Mutating a minibinder against a hemerythrin-like protein

The target is a hemerythrin-like domain-containing protein from a Chitinophagaceae bacterium.

Target sequence: MVQVDISQLSGECSVWRETLRQHREELTNDETKLREIAGKSLSKEQLQDVEHLHNQFHIQLINIHDLKQAIKVHDRKINFEKVAFNGHANEDSYARHESLHEEYQNMLQTLEDLRSEFKEFIKST

Starting minibinder sequence: SSSAADARDLEYAREALEDALEFFLRNGLLTPERVEELARAAKEEFPGYPLDPLIDEYRRKAEKSA

Co-folded model of the target and the binder:
């Protein structure tokens, strides 16, 4: 088995957290736009869409926070293990890294889909 | 930050340090110098976490093994 350098894994964690920070900022801006639109005279169907999007923004902002924290703690752990075990991490830590990578990719897809839904709602109003 | 999030981060920090200290202790490789090296690394990676009680416990164990 070819061991990946921990500096490479740590670099990936940094990229994942920065990308998630950018999506959090975008989603927060979209939430503000949604609140402004919700203050207007809307049809019943449009109010249902506002409620749906608001709920999804809230859920995903929590999910982003939780994933960013999980990646941060993981990154700190593998850097400690690098010192403790002469440049190696625990095998569980390598497996955890791949699990977080999958979770990150799934989160990005979910966020892109949500933002597309929001943009379509904006076009209809 | 939330109290629950801080508790989770503390548990991870303690587990990482304790696992390493136990590994060296159980293999007969825990020296006072090793304890200080691991303590320094843990404090660098987990700043502001209250790890001193755990470190003190293993300082005592390492001196008994020396």
């Amino acid at each position: 088995m070819v061991q990946v350098d921990i500096s490479q894994l740590s670099g990936e964690c940094s990229v994942w957290r920065e990308t998630l920070r950018q999506h959090r900022e975008e989603l927060t801006n979209d939430e503000t736009k949604l609140r402004e639109i919700a203050g207007k005279s809307l049809s019943k169907e449009q109010l249902q869409d506002v409620e749906h999007l608001h709920n999804q923004f809230h859920i995903q902002l929590i999910n982003i926070h939780d994933l960013k924290q999980a990646i941060k703690v993981h990154d700190r752990k593998i850097n400690f293990e690098k010192v403790a075990f002469n440049g190696h991490a625990n095998e569980d830590s390598y497996a955890r890294h791949e699990s977080l990578h999958e979770e990150y990719q799934n989160m990005l897809q979910t966020l892109e889909d949500l933002r597309s839904e929001f943009k379509e709602f904006i076009k209809s109003t | 930050s939330s109290s629950a999030a801080d508790a989770r981060d503390l548990e991870y920090a303690r587990e990482a340090l304790e696992d390493a200290l136990e590994f060296f202790l159980r293999n007969g490789l825990l020296t006072p110098e090793r304890v200080e090296e691991l303590a320094r690394a843990a404090k660098e990676e987990f700043p502001g976490y209250p790890l001193d009680p755990l470190i003190d416990e293993y300082r005592r164990k390492a001196e008994k093994s020396a």

All structures and effects on binding described here are computed predictions, not measurements.

The first trial mutates the binder's second helix, L to H at position 38 and A to V at position 41. L38 rests against target A84, and A41 against target F80 and V83. These mutations presumably make the binder far inferior to the parent sequence, here the starting design. No reliable bound arrangement emerges. A polar ring and a branched side chain may each fit this nonpolar patch poorly.

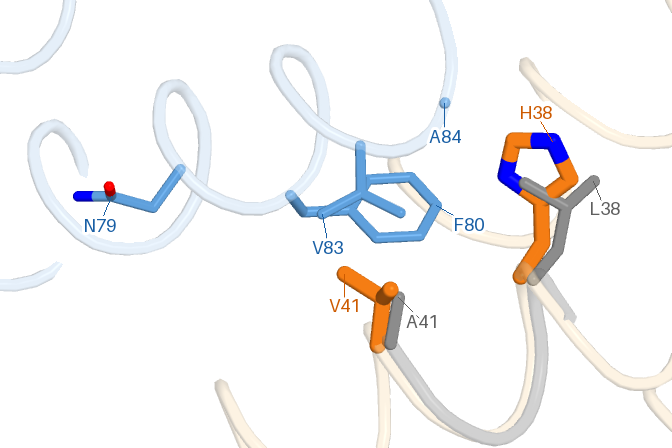
L to H at 38 and A to V at 41, laid onto the parent's pose by target N79, F80, V83 and A84, with old side chains gray, new ones orange and target residues blue. The close-ups each come from a single predicted structure, whose polar contacts are dashed; the discussion ignores those that don't recur across predictions.

The second trial pairs A to V at position 41 with F to M at position 46, a loop site that touches target R76, K77 and F80. The pair is predicted to weaken affinity greatly, and the binder's placement becomes uncertain. The recurring valine is a suspect, though losing the aromatic ring could also matter.

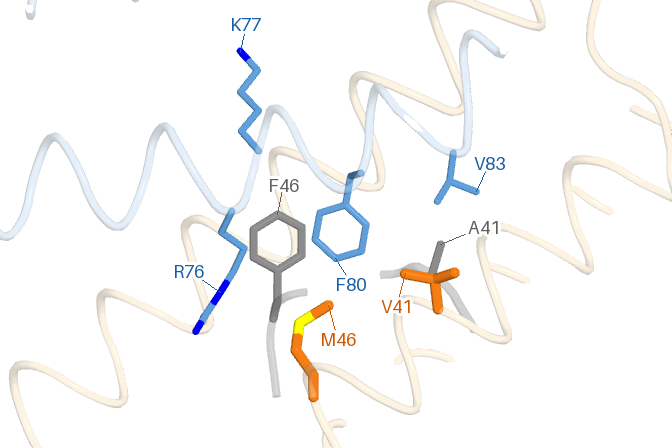
A to V at 41 and F to M at 46, with target R76, K77, F80 and V83.

The third trial combines A to G at position 16 with A to R at position 41. A16, in the first helix, lies against target K77 and F80. With these mutations, engagement with the target will likely be severely impaired. No dependable pose is found, perhaps because arginine is too long and charged for the space beside target F80 and V83.

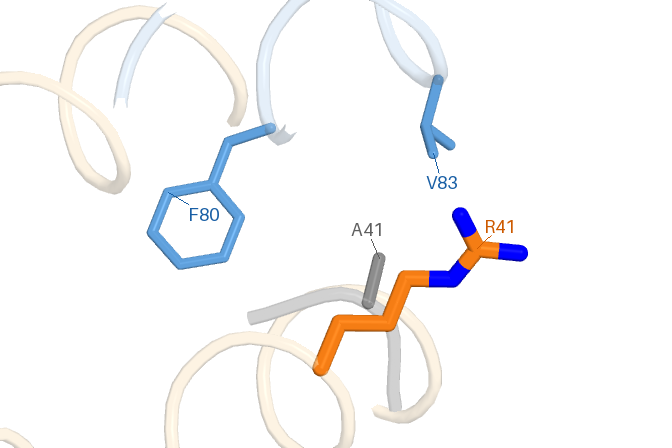
A to R at 41, with target F80 and V83.

The fourth trial makes E to Q at position 45. This second-helix glutamate touches target N79 and F80 and forms a backbone hydrogen bond to target R76. The variant should bind more tightly, and it becomes the parent sequence. Glutamine keeps the packing but shows no hydrogen bond, so the contacts do not explain the gain. A neutral amide may be easier to bury beside F80.

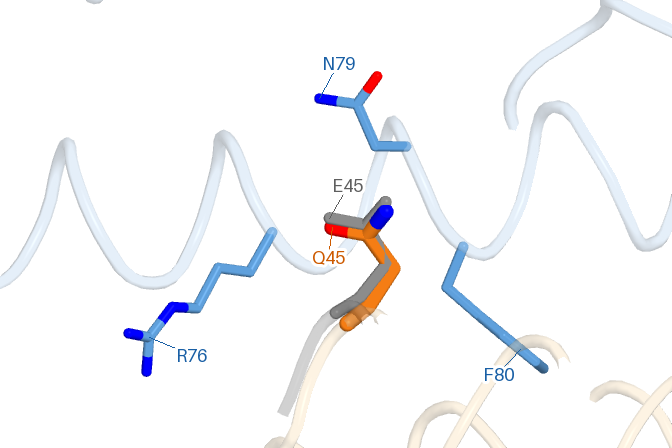
E to Q at 45, with target R76, N79 and F80.

The fifth trial introduces A to I at position 20 and F to V at position 46. A20, in the first helix, meets target F80 and F85, while F46 covers target R76, K77 and F80. One would expect this variant to bind far more weakly than the parent sequence. It has no convincing pose. Isoleucine may crowd the target's rings, or valine may leave a gap.

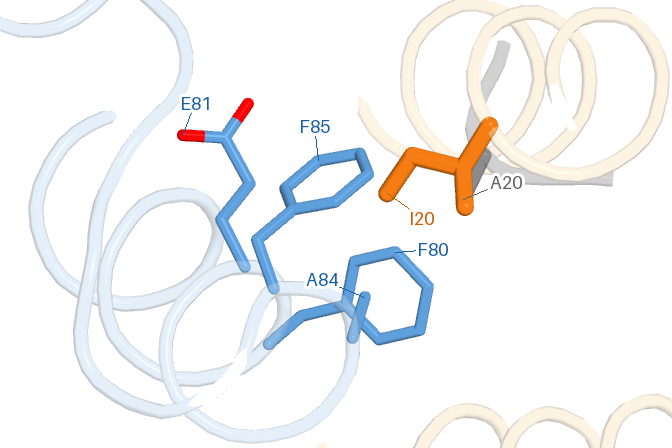
A to I at 20, laid onto the parent's pose by target F80, E81, A84 and F85.

The sixth trial makes F to H at position 23, where the first helix leans on target F85. Predicted affinity stands about level with that of the parent sequence, which is retained. Histidine also packs against F85, suggesting that a more polar ring serves equally well.

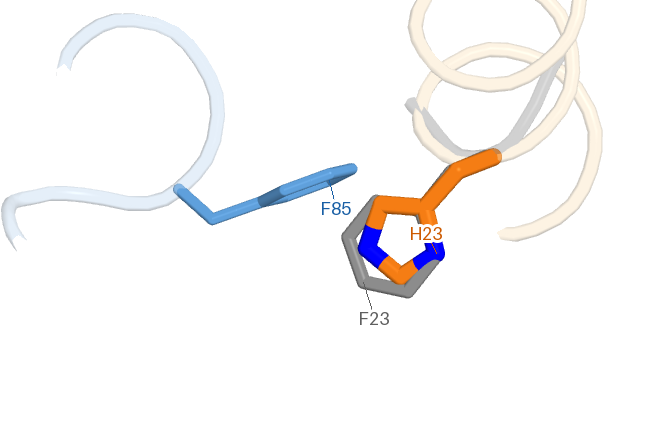
F to H at 23, with target F85.

The seventh trial makes D to N at position 9, A to S at position 16 and F to M at position 23. D9, in the loop before the first helix, hydrogen-bonds to target Q69 and touches target V73. A16 contacts target K77 and F80, and F23 contacts target F85. These mutations presumably leave the binder inferior to the parent sequence. Asparagine keeps only V73, serine keeps only F80, and methionine still reaches F85. Blame cannot be assigned to any one mutation.

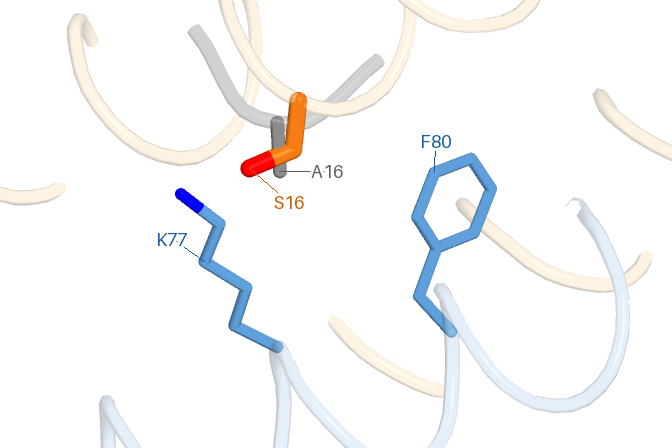
A to S at 16, with target K77 and F80.

The eighth trial makes E to H at position 37, Q to K at position 45 and F to Y at position 46. E37, in the second helix, has no stable partner, while Q45 and F46 together cover target R76, K77, N79 and F80. The set is predicted to weaken affinity sharply, and its bound geometry is unresolved. Lysine might be repelled by target R76 and K77, or the tyrosine hydroxyl might lack room.

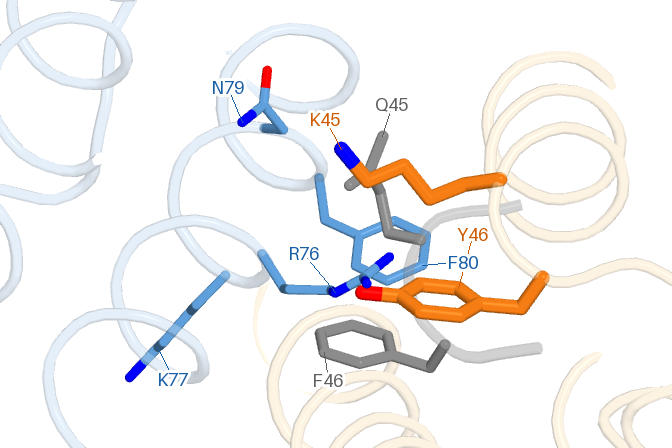
Q to K at 45 and F to Y at 46, with target R76, K77, N79 and F80.

The ninth trial makes F to R at position 24, A to M at position 42 and Y to A at position 49. F24, in the first helix, grazes target A84 and F85. A42, in the second, sits against target F80, and loop residue Y49 brushes target R76. Engagement will likely be badly impaired. No trustworthy complex results. Methionine could crowd F80, and removing two aromatic rings could loosen the binder's own fold.

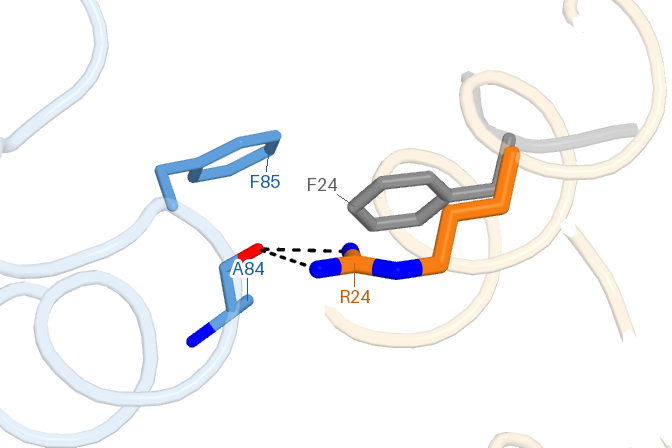
F to R at 24, with target A84 and F85.

The tenth trial makes D to Y at position 9 and F to Y at position 24. D9 contacts target Q69 and V73, and F24 skims target A84 and F85. The variant should bind more tightly, and both mutations enter the parent sequence. Y9 packs against V73 without the hydrogen bond to Q69. Y24 gains a hydrogen bond to the backbone of A84, a plausible benefit of its added hydroxyl.

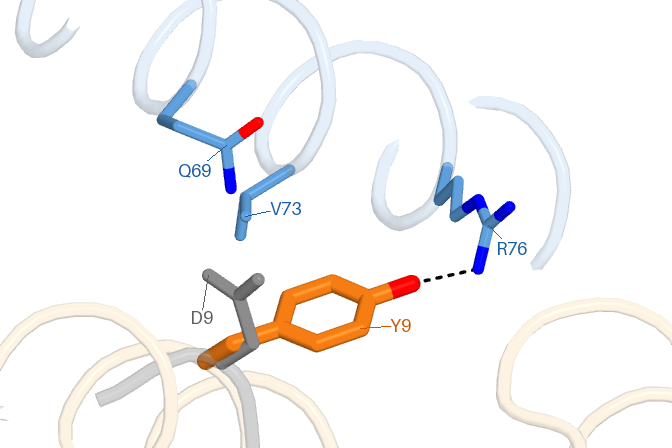
D to Y at 9, with target Q69, V73 and R76.

The eleventh trial makes Y to D at position 9 and F to Y at position 23, whose rings lie against target V73 and F85, respectively. One would expect about equally tight binding, and the parent sequence stays. Aspartate recovers its hydrogen bond to target Q69 and still touches V73, while tyrosine keeps F85. This hints that Y24 matters more than Y9, although the mutation at 23 clouds the comparison.

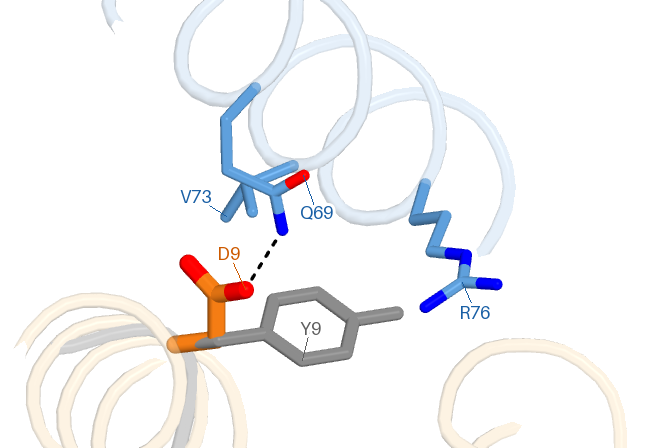
Y to D at 9, with target Q69, V73 and R76.

The twelfth trial makes only A to Y at position 41, the site facing target F80 and V83. Predicted affinity falls far below that of the parent sequence. Tyrosine still touches both residues and binder E15 gains a salt bridge with target K77, but binder Q45 loses target N79. The bulk probably disturbs a close fit, which would also suit the results with valine and arginine here.

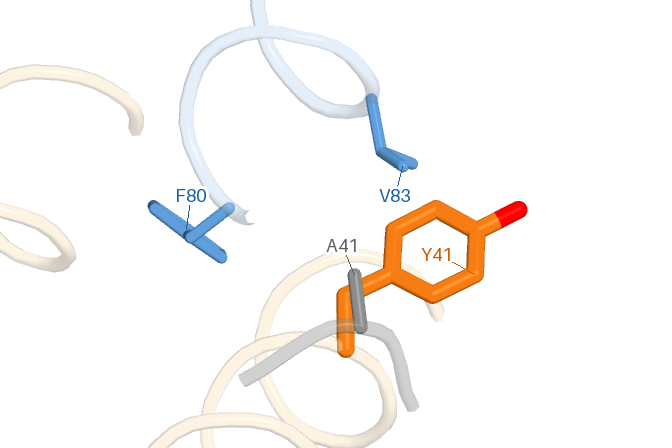
A to Y at 41, with target F80 and V83.

The thirteenth trial mutates the first helix: L to I at position 10, D to Q at position 19 and F to H at position 23. L10 has no lasting target contact, D19 only just reaches target N90, and F23 rests on target F85. The combination presumably makes a superior binder, and it becomes the parent sequence. I10 stays clear of the target, H23 keeps F85, and binder F46 loses target F80. The longer Q19 hydrogen-bonds to N90, a possible source of the gain, though it is not tested alone.

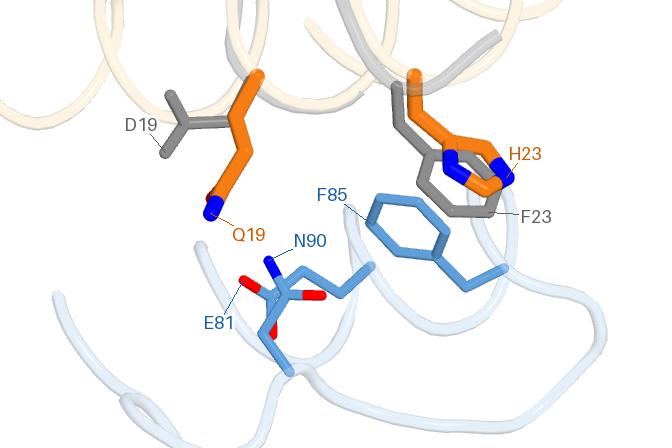
D to Q at 19 and F to H at 23, with target E81, F85 and N90.

The fourteenth trial makes S to L at position 65, a third-helix site with no regular target contact. The mutation is predicted to leave affinity about as it is, and it is not kept. Leucine finds no partner on the target either.

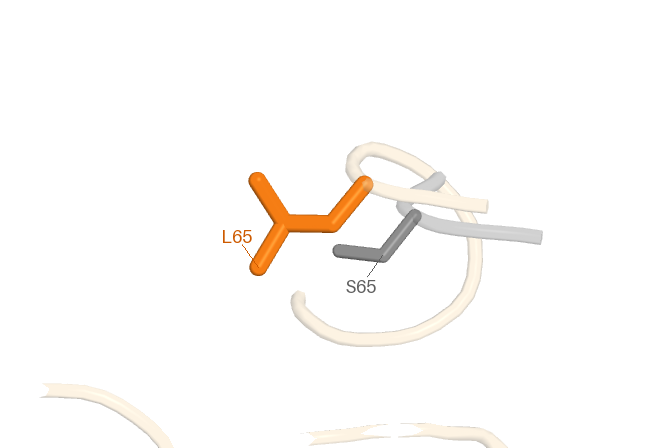
S to L at 65, with no target residue near enough to draw.

The fifteenth trial makes only A to G at position 16, beside target K77 and F80. Engagement will likely be preserved, and the parent sequence stands. Glycine scarcely touches either residue, while binder Y9 picks up target A70. The methyl group seems dispensable, which points to arginine at 41 as the problem in the third trial, albeit in a different parent.

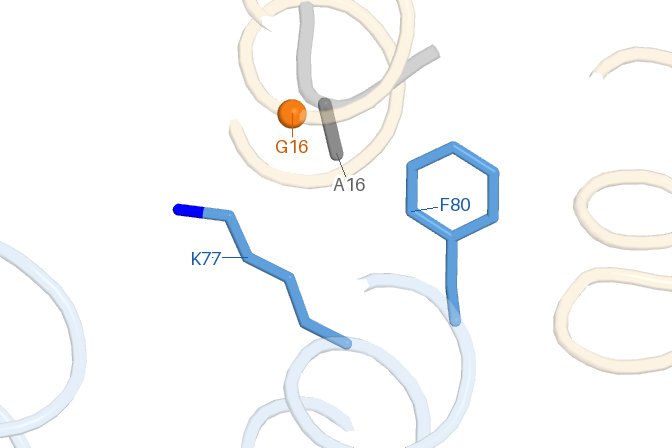
A to G at 16, with target K77 and F80.

The sixteenth trial makes R to Q at position 14 and N to R at position 27, both in the first helix, plus S to L at position 65. None of these sites steadily touches the target. The variant should bind more tightly, and all three mutations join the parent sequence. The new residues also stay off the target, but binder R8 gains a salt bridge with target D66, and binder A20 loses target F85. The effect seems indirect, and the leucine alone showed no benefit.

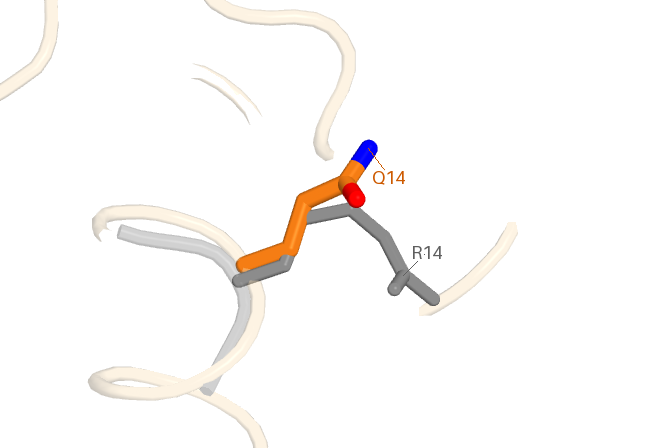
R to Q at 14, with no target residue near enough to draw.

The seventeenth trial makes H to I at position 23 and P to D at position 47. H23 packs against target F85, and loop residue P47 lightly touches target R76. One would expect weaker binding than with the parent sequence. Isoleucine keeps F85 and binder A20 regains it, but aspartate finds no steady partner. The binder's R8 salt bridge and Q19 hydrogen bond both disappear, which may account for the decline.

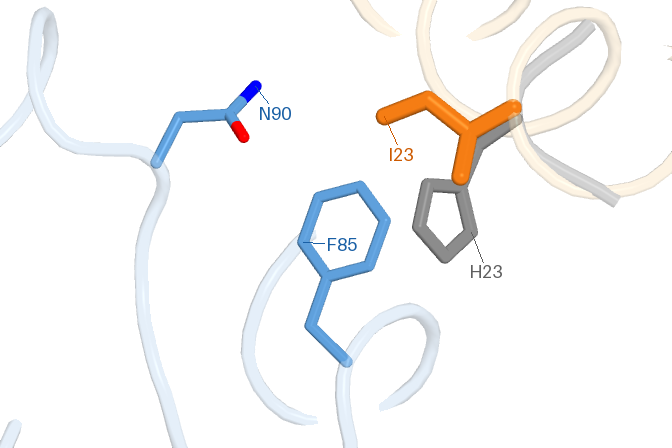
H to I at 23, with target F85 and N90.

The best design comes from the sixteenth trial. It has a confidently modelled interface and is predicted to bind far better than the starting design.

Final sequence: SSSAADARYIEYAQEALEQALEHYLRRGLLTPERVEELARAAKEQFPGYPLDPLIDEYRRKAEKLA

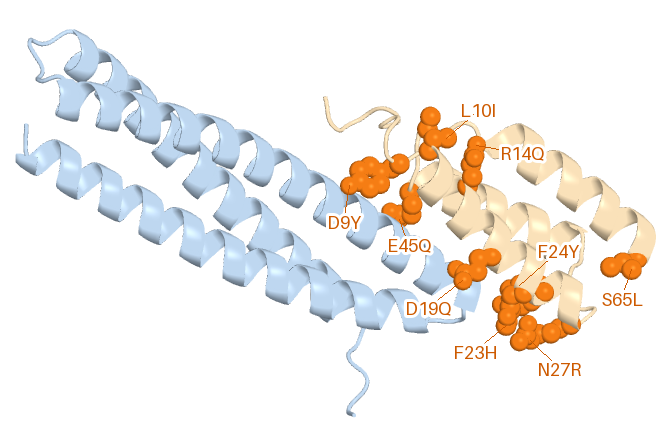
The final complex, with the target pale blue, the binder pale orange and side chains that differ from the start as orange spheres.

The predictions favor a close, largely nonpolar fit around target F80, supplied by binder A16, L17, A20, L38, A41 and A42. Position 41 has the clearest preference for a small side chain. Keeping alanine at 20 and 42, leucine at 38 and phenylalanine at 46 also looks prudent, although their replacements appear only in combinations. Neutral glutamine is favored over glutamate at 45, where it lies against target R76, N79 and F80 and, in the final design, makes a backbone hydrogen bond to R76.

Around that center, the predictions favor a ring at binder position 23 against target F85 and polar groups that reach a partner: binder Y24 to the backbone of target A84, Q19 to target N90, and R8 to target D66. Binder Y9 and Y12 cover target V73, though position 9 appears to accept aspartate too, and binder S2 and D6 hydrogen-bond to target K72 and Q69. What the predictions most discourage is added bulk or charge in the tight space beside target F80 and V83.